Interviewer: What is the target, and where does the antibody sit?

Designer: It is a MarR family protein from Natrinema. The antibody Fv covers an acidic loop near its N-terminus and neighbouring helices.

Interviewer: The target sequence is: MSKKSEAESAASSTEEPRPLPEQRFHRLSDLSPSAKFVYKVLCDEGALTQDAITDRTLLPKRTVRYALAKLDQADLVEQRPCIRDARTQYYSPRPIERPDTE

The starting Fv is: VH: QVQLVQSGAEVKKPGSSVKVSCKASGYTFTRYYINWVRQAPGQGLEWMGRVHPNAGVTDYAEKFKKRVTITADKSTSTAYMELSSLRSEDTAVYYCARLSRYLYGLDYWGQGTLVTVSS VL: EIVLTQSPDFQSVTPKEKVTITCSANSAIYSLYWYQQKPDQSPKLWVHGVSNLASGVPSRFSGSGSGTDFTLTINSLEAEDAATYYCHHYSSSTSTFGGGTKVEIK

In silico complex, binder last:
Amino acid sequence: MSKKSEAESAASSTEEPRPLPEQRFHRLSDLSPSAKFVYKVLCDEGALTQDAITDRTLLPKRTVRYALAKLDQADLVEQRPCIRDARTQYYSPRPIERPDTE
Amino acid sequence: QVQLVQSGAEVKKPGSSVKVSCKASGYTFTRYYINWVRQAPGQGLEWMGRVHPNAGVTDYAEKFKKRVTITADKSTSTAYMELSSLRSEDTAVYYCARLSRYLYGLDYWGQGTLVTVSS
Amino acid sequence: EIVLTQSPDFQSVTPKEKVTITCSANSAIYSLYWYQQKPDQSPKLWVHGVSNLASGVPSRFSGSGSGTDFTLTINSLEAEDAATYYCHHYSSSTSTFGGGTKVEIK
Repeated sequence: MSKKSEAESAASSTEEPRPLPEQRFHRLSDLSPSAKFVYKVLCDEGALTQDAITDRTLLPKRTVRYALAKLDQADLVEQRPCIRDARTQYYSPRPIERPDTE
Repeated sequence: QVQLVQSGAEVKKPGSSVKVSCKASGYTFTRYYINWVRQAPGQGLEWMGRVHPNAGVTDYAEKFKKRVTITADKSTSTAYMELSSLRSEDTAVYYCARLSRYLYGLDYWGQGTLVTVSS
Repeated sequence: EIVLTQSPDFQSVTPKEKVTITCSANSAIYSLYWYQQKPDQSPKLWVHGVSNLASGVPSRFSGSGSGTDFTLTINSLEAEDAATYYCHHYSSSTSTFGGGTKVEIK
């Protein structure tokens, strides 16, 4: 990890801890069908840009933007800049875990 | 330290608009919804809406949907709430508050902005 | 659309006695939040996720409930607990507050 990355992590040391995978499962269950679909596509396809998600889901661009905002608030996605173009953002899913049904 | 600092008190005439600012510091502004909540004198808390600062995505309470606009400026880490067609019933303290990503509650609040609407 | 009804609107309680505040939803909800507000101050997050006390909240407070019925309890009222308490529900598209319960020391 570079010194810049460590400094940026230190500057954001007020960042909250992440919810558990079971908590993420519950949060996903509260989201719209389109947000769940975006999450499922990310689980199947891996890291994607917003434009790629739009292409894969055939959802309106505004709907994808709305879905990603809700997934981000729920900590269901991780957002990373593209190495070759920092303006381009990739979204990756964060794991969920179903509660025990027995 | 997480802080939300709001613009100062305002006195407005009926029919005009008000725009309240909420400047955030001490955290990654673009990762947290900013909510707007008002409180009329002697009354309870009333949720107005929220914005995701990175995406610009908003949700509005039905009561305010036609009169409120909530925005965010990423470059200044500042959220705004604009309420139009003001009435005397809009006299209230207006709060901004951050939605925690972990707790899912409103964990940090601005100091409040008193808006007085009188003729 | 979720509506939260708090009861009572106001209660005056002798120090060291138990305070019970209720919040009822018009349909089942998964989670509920509580805020404390003192005069001329911003609200403070008090309880999150129905029963989890926010940092710095005394252990004499407890939250409970499920479905449509939720309770905030102060086991033994202290002078500094005199305040107004609000329940709150967050959903993916909306948010709503209860009407508030003002607690005073008798």

How should I read the results?

Designer: Every structure and binding effect here is computed, not measured. Numbering runs sequentially along each chain, without an antibody scheme. Each round modifies the template, the best design so far.

Interviewer: We begin with heavy-chain Y32N, in CDR-H1, where tyrosine hydrogen-bonds to target Glu15. What happens?

Designer: Computed binding goes up, and Y32N enters the template. Asparagine bonds to target Glu16, and heavy-chain Arg31 gains a salt bridge with target Glu15, though some hydrogen bonds elsewhere disappear. The shorter side chain may accommodate the acidic loop better.

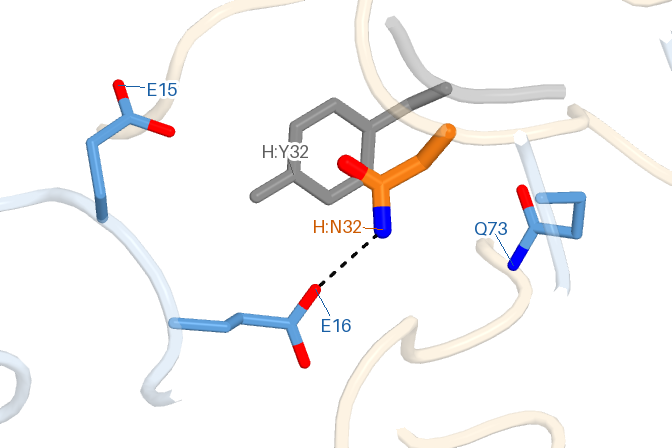
Heavy-chain Y32N near target Glu15, Glu16 and Gln73, with the old side chain gray, the new orange and target residues blue. The close-ups each come from a single predicted structure, whose polar contacts are dashed; the discussion ignores those that don't recur across predictions.

Interviewer: And heavy-chain N54Y, in CDR-H2? The asparagine only grazes target Gln79.

Designer: It ranks far lower, with no reliable pose. Tyrosine may be too bulky for this arrangement, but that faint contact explains little.

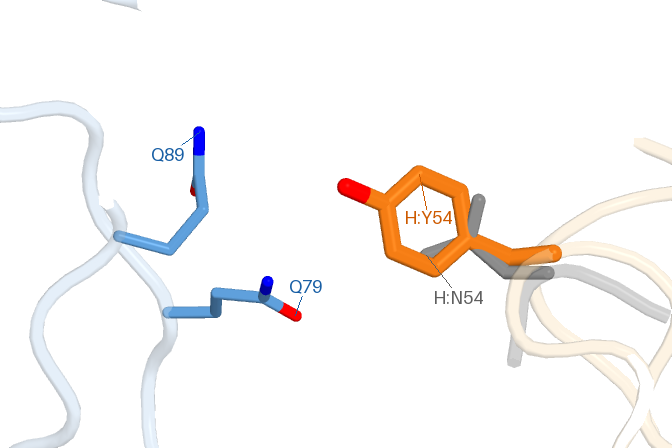
Heavy-chain N54Y laid onto the earlier pose, near target Gln79 and Gln89.

Interviewer: What about heavy-chain L99Q/R101L, in CDR-H3? Leucine rests against target Gln73, and arginine forms salt bridges with target Asp72 and Asp75.

Designer: Predicted binding is greatly reduced, and no dependable pose emerges. Losing the charge pairing could matter, but either substitution may be responsible.

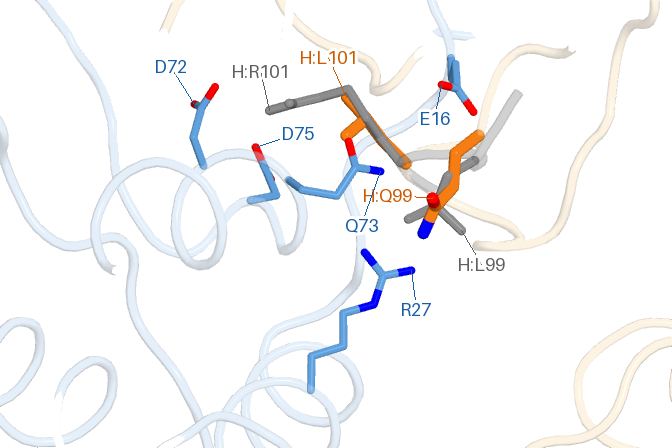
Heavy-chain L99Q/R101L with target Asp72, Gln73 and Asp75.

Interviewer: Next is S100G/Y30E. Heavy-chain Ser100 hydrogen-bonds to target Glu16, while light-chain Tyr30, in CDR-L1, lies against target Ser29 and Asp30.

Designer: The pair comes out far behind in the prediction, its placement uncertain. Glycine might loosen CDR-H3, or glutamate might repel target Asp30.

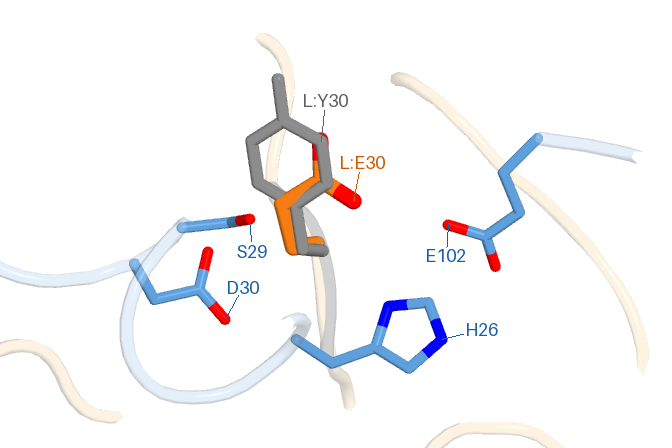
Light-chain Y30E laid onto the earlier pose, near target His26, Ser29 and Asp30.

Interviewer: And heavy-chain S100N alone, replacing that partner of target Glu16?

Designer: Computed binding drops sharply, without a convincing pose. Asparagine can also hydrogen-bond, so size or loop geometry may be the problem.

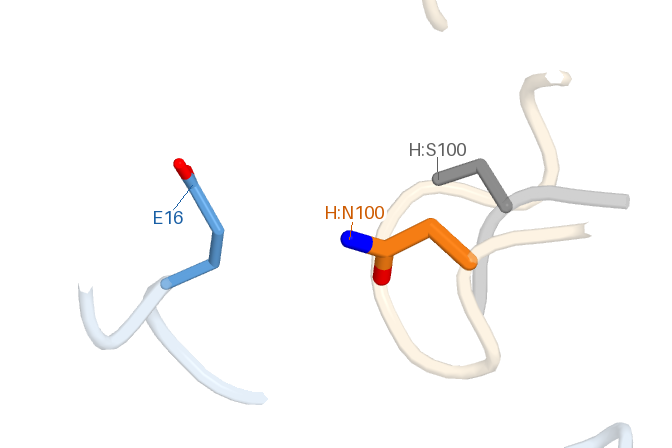
Heavy-chain S100N beside target Glu16.

Interviewer: How does heavy-chain A55S/Y102E fare? The alanine's backbone bonds to target Arg65, and the tyrosine lies along target Glu16 through Pro19.

Designer: Predicted binding is essentially unchanged, so the template stays. Both positions keep their backbone hydrogen bonds, which may explain the tolerance, although glutamate packs less extensively and sits near the like charge of target Glu16.

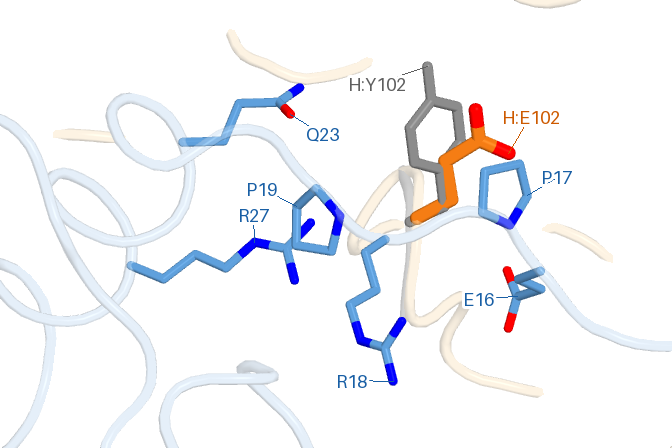
Heavy-chain Y102E with target Glu16 through Pro19 and Arg27.

Interviewer: What of heavy-chain L99K/L103Y? The first leucine touches target Gln73 and bonds to it through the backbone; the second brushes target Arg27.

Designer: It ranks lower. Lysine keeps the packing but loses the bond, and tyrosine finds no lasting contact. Heavy-chain Arg31 also loses its bridge to target Glu15 and approaches positive target Arg18. These changes may contribute, but neither substitution is isolated.

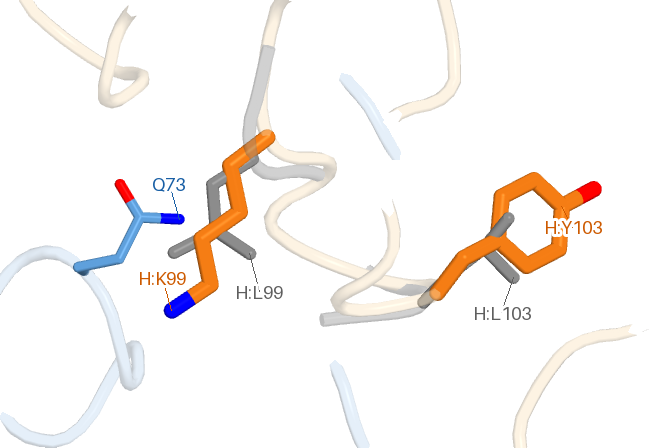
Heavy-chain L99K/L103Y with target Gln73.

Interviewer: And heavy-chain R101Y, replacing the arginine paired with target Asp72 and Asp75?

Designer: Computed binding goes down. Tyrosine hydrogen-bonds to target Arg18 and Asp75, but the salt bridges vanish. This acidic patch seems to prefer a positive charge.

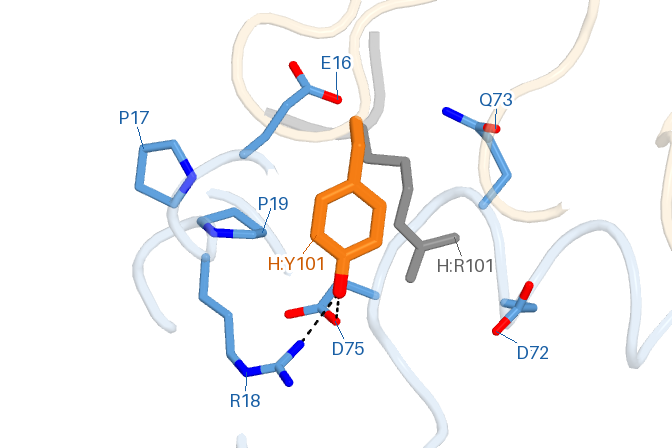
Heavy-chain R101Y with target Arg18, Asp72 and Asp75.

Interviewer: Heavy-chain Tyr104 nestles against target Arg27, Gln73 and Ala74. What does Y104A do?

Designer: It falls far behind in the prediction. Alanine scarcely reaches target Arg27, suggesting that the ring supplies important packing.

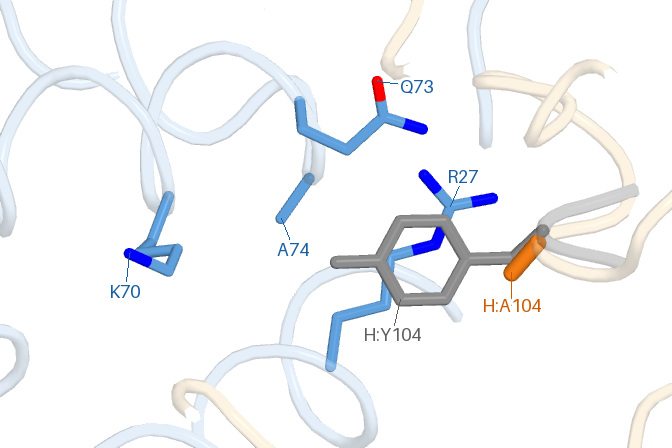
Heavy-chain Y104A with target Arg27, Gln73 and Ala74.

Interviewer: What about light-chain Y30F, where the ring meets target Ser29 and Asp30?

Designer: It ranks about level and is not kept. Phenylalanine preserves the packing and the backbone bond to target Asp30, so the hydroxyl looks dispensable.

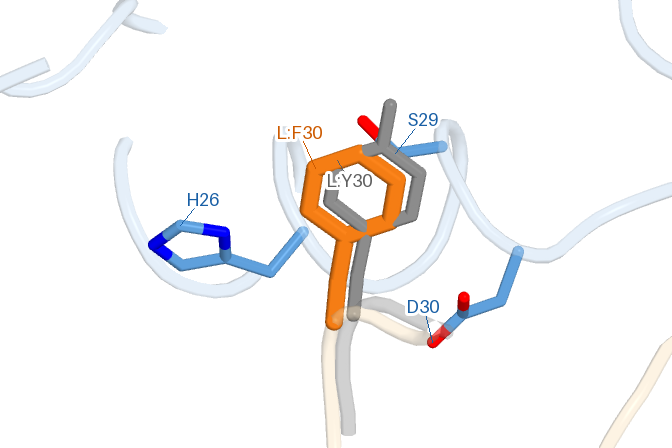
Light-chain Y30F with target His26, Ser29 and Asp30.

Interviewer: Heavy-chain Arg50, in CDR-H2, sits near another positive charge, target Lys70. How does R50I do?

Designer: Predicted binding is much reduced, with no trustworthy pose. The contacts don't explain why removing an apparent repulsion hurts; perhaps arginine supports the surrounding loops.

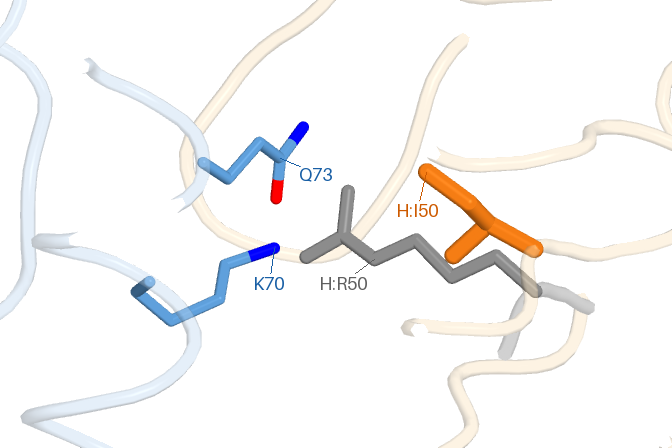
Heavy-chain R50I with target Lys70 and Gln73.

Interviewer: And heavy-chain S100P, at the serine bonded to target Glu16?

Designer: It comes out ahead in the prediction and joins Y32N in the template. The pose shifts: heavy-chain Pro100 and Leu103 make backbone hydrogen bonds with target Gln73, and heavy-chain Tyr102 meets target Asp75. Heavy-chain Arg31 and Asn32 lose their bonds to the acidic loop. Proline's rigidity may favor a CDR-H3 shape that suits the helix.

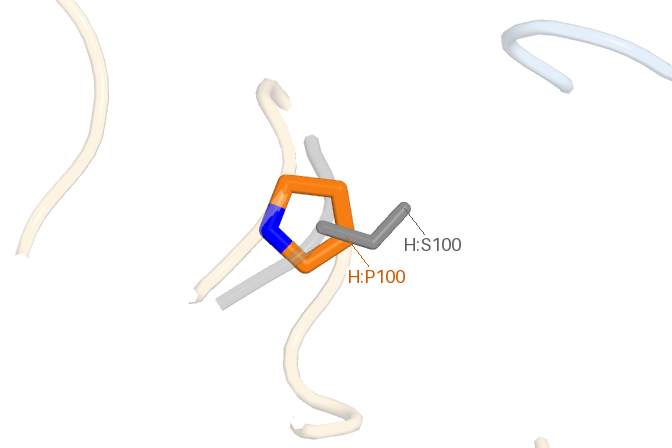
Heavy-chain S100P, with the old binder laid onto the new pose and no target residue close enough to draw.

Interviewer: Heavy-chain Tyr102 now lies against target Arg18 and Asp75. What follows from Y102N?

Designer: Computed binding falls steeply. Asparagine keeps contact with target Asp75 and a backbone bond to target Arg27, but loses target Arg18. Since glutamate is tolerated in the earlier pose, the ring may matter specifically in this one.

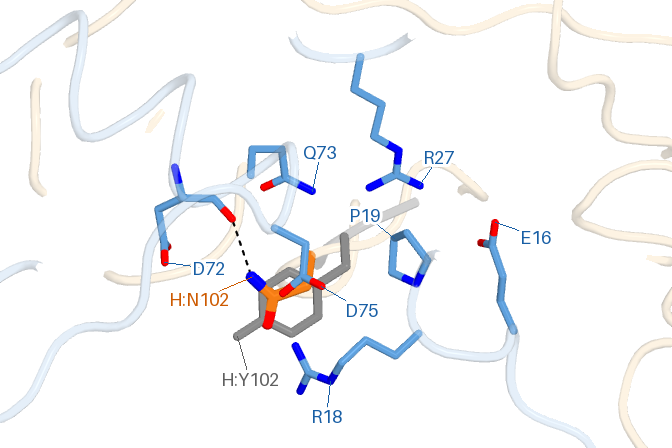
Heavy-chain Y102N with target Arg18, Arg27 and Asp75.

Interviewer: What does heavy-chain N54Y do on this template, where asparagine has no stable target contact?

Designer: Predicted binding holds about steady, and the template stays. Tyrosine finds no partner either, and light-chain Ser92 loses a backbone bond to target Lys70. The shifted pose may leave room for the ring.

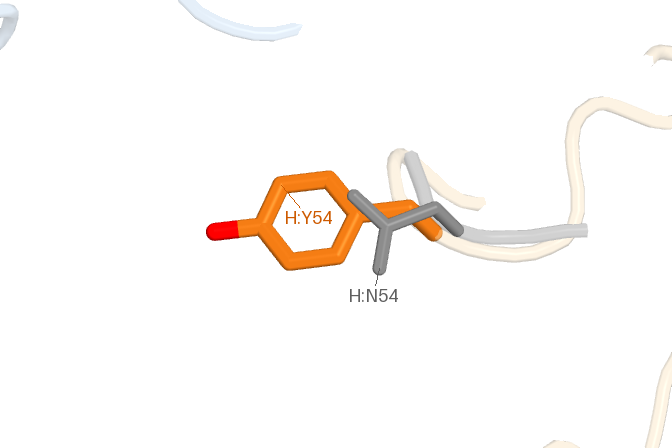
Heavy-chain N54Y, with no target residue close enough to draw.

Interviewer: And heavy-chain Y33F/N54Y? The CDR-H1 tyrosine leans on target Gln73, while the asparagine remains unengaged.

Designer: This ranks higher and becomes the template. Phenylalanine still meets target Gln73, whose backbone gains a bond with that of heavy-chain Tyr102, while light-chain Ser92 loses bonds. As N54Y alone changes little, removing the hydroxyl probably helps, though Y33F is never tested alone.

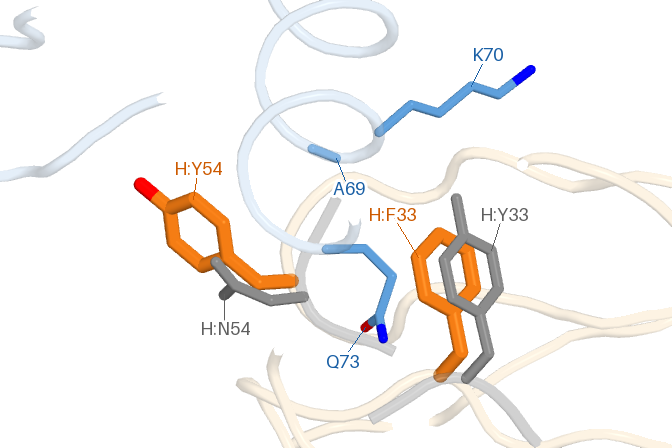
Heavy-chain Y33F/N54Y with target Ala69, Lys70 and Gln73.

Interviewer: What about heavy-chain P100S, restoring serine where proline's backbone bonds to target Gln73?

Designer: It ranks far lower. Serine keeps that bond, but the pose shifts, and heavy-chain Tyr102 and Leu103 lose theirs to target Gln73. This supports the idea that proline organizes the loop.

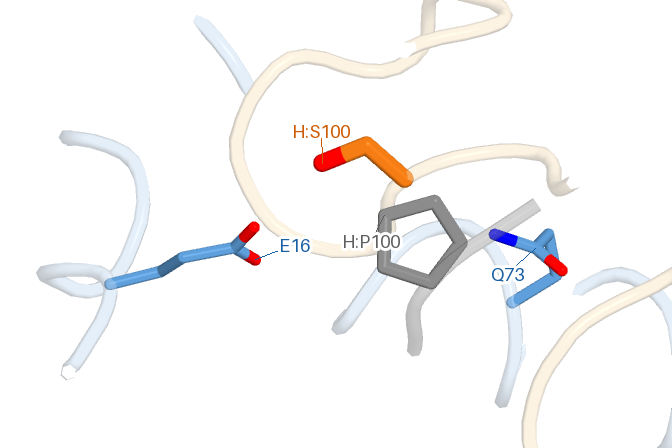
Heavy-chain P100S with target Glu16 and Gln73.

Interviewer: Which design is best overall?

Designer: Heavy-chain Y32N/Y33F/N54Y/S100P, with predicted binding far above the start and a confidently modelled interface.

Its sequence is: VH: QVQLVQSGAEVKKPGSSVKVSCKASGYTFTRNFINWVRQAPGQGLEWMGRVHPYAGVTDYAEKFKKRVTITADKSTSTAYMELSSLRSEDTAVYYCARLPRYLYGLDYWGQGTLVTVSS VL: EIVLTQSPDFQSVTPKEKVTITCSANSAIYSLYWYQQKPDQSPKLWVHGVSNLASGVPSRFSGSGSGTDFTLTINSLEAEDAATYYCHHYSSSTSTFGGGTKVEIK

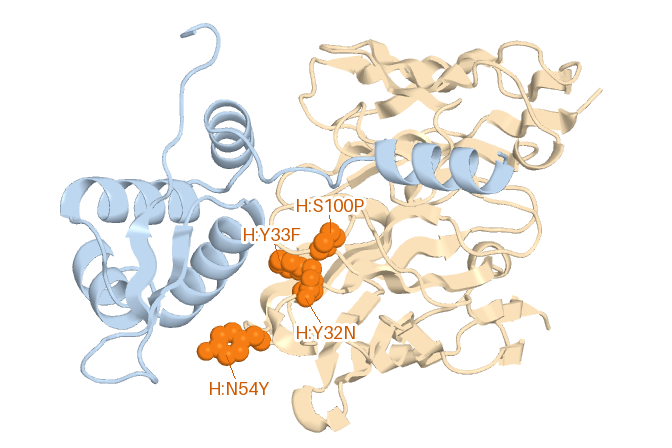
The final complex, target pale blue and binder pale orange, with side chains that differ from the start as orange spheres.

Interviewer: What does this target want from a binder?

Designer: The predictions favor a CDR-H3 whose backbone grips target Gln73. On the heavy chain, that means rigid Pro100, positive Arg101 facing target Asp72, aromatic Tyr102 against target Arg18 and Asp75, and aromatic Tyr104 against target Arg27 and Gln73. Nonpolar heavy-chain Phe33 and Leu99 also cover target Gln73.

Around that core, heavy-chain Asp59 pairs with target Lys70, and light-chain Tyr33 and His48 hold target Glu16, though none is varied. The predictions disfavor replacing heavy-chain Arg50 or Arg101, shrinking the CDR-H3 rings in this pose, or giving up the proline.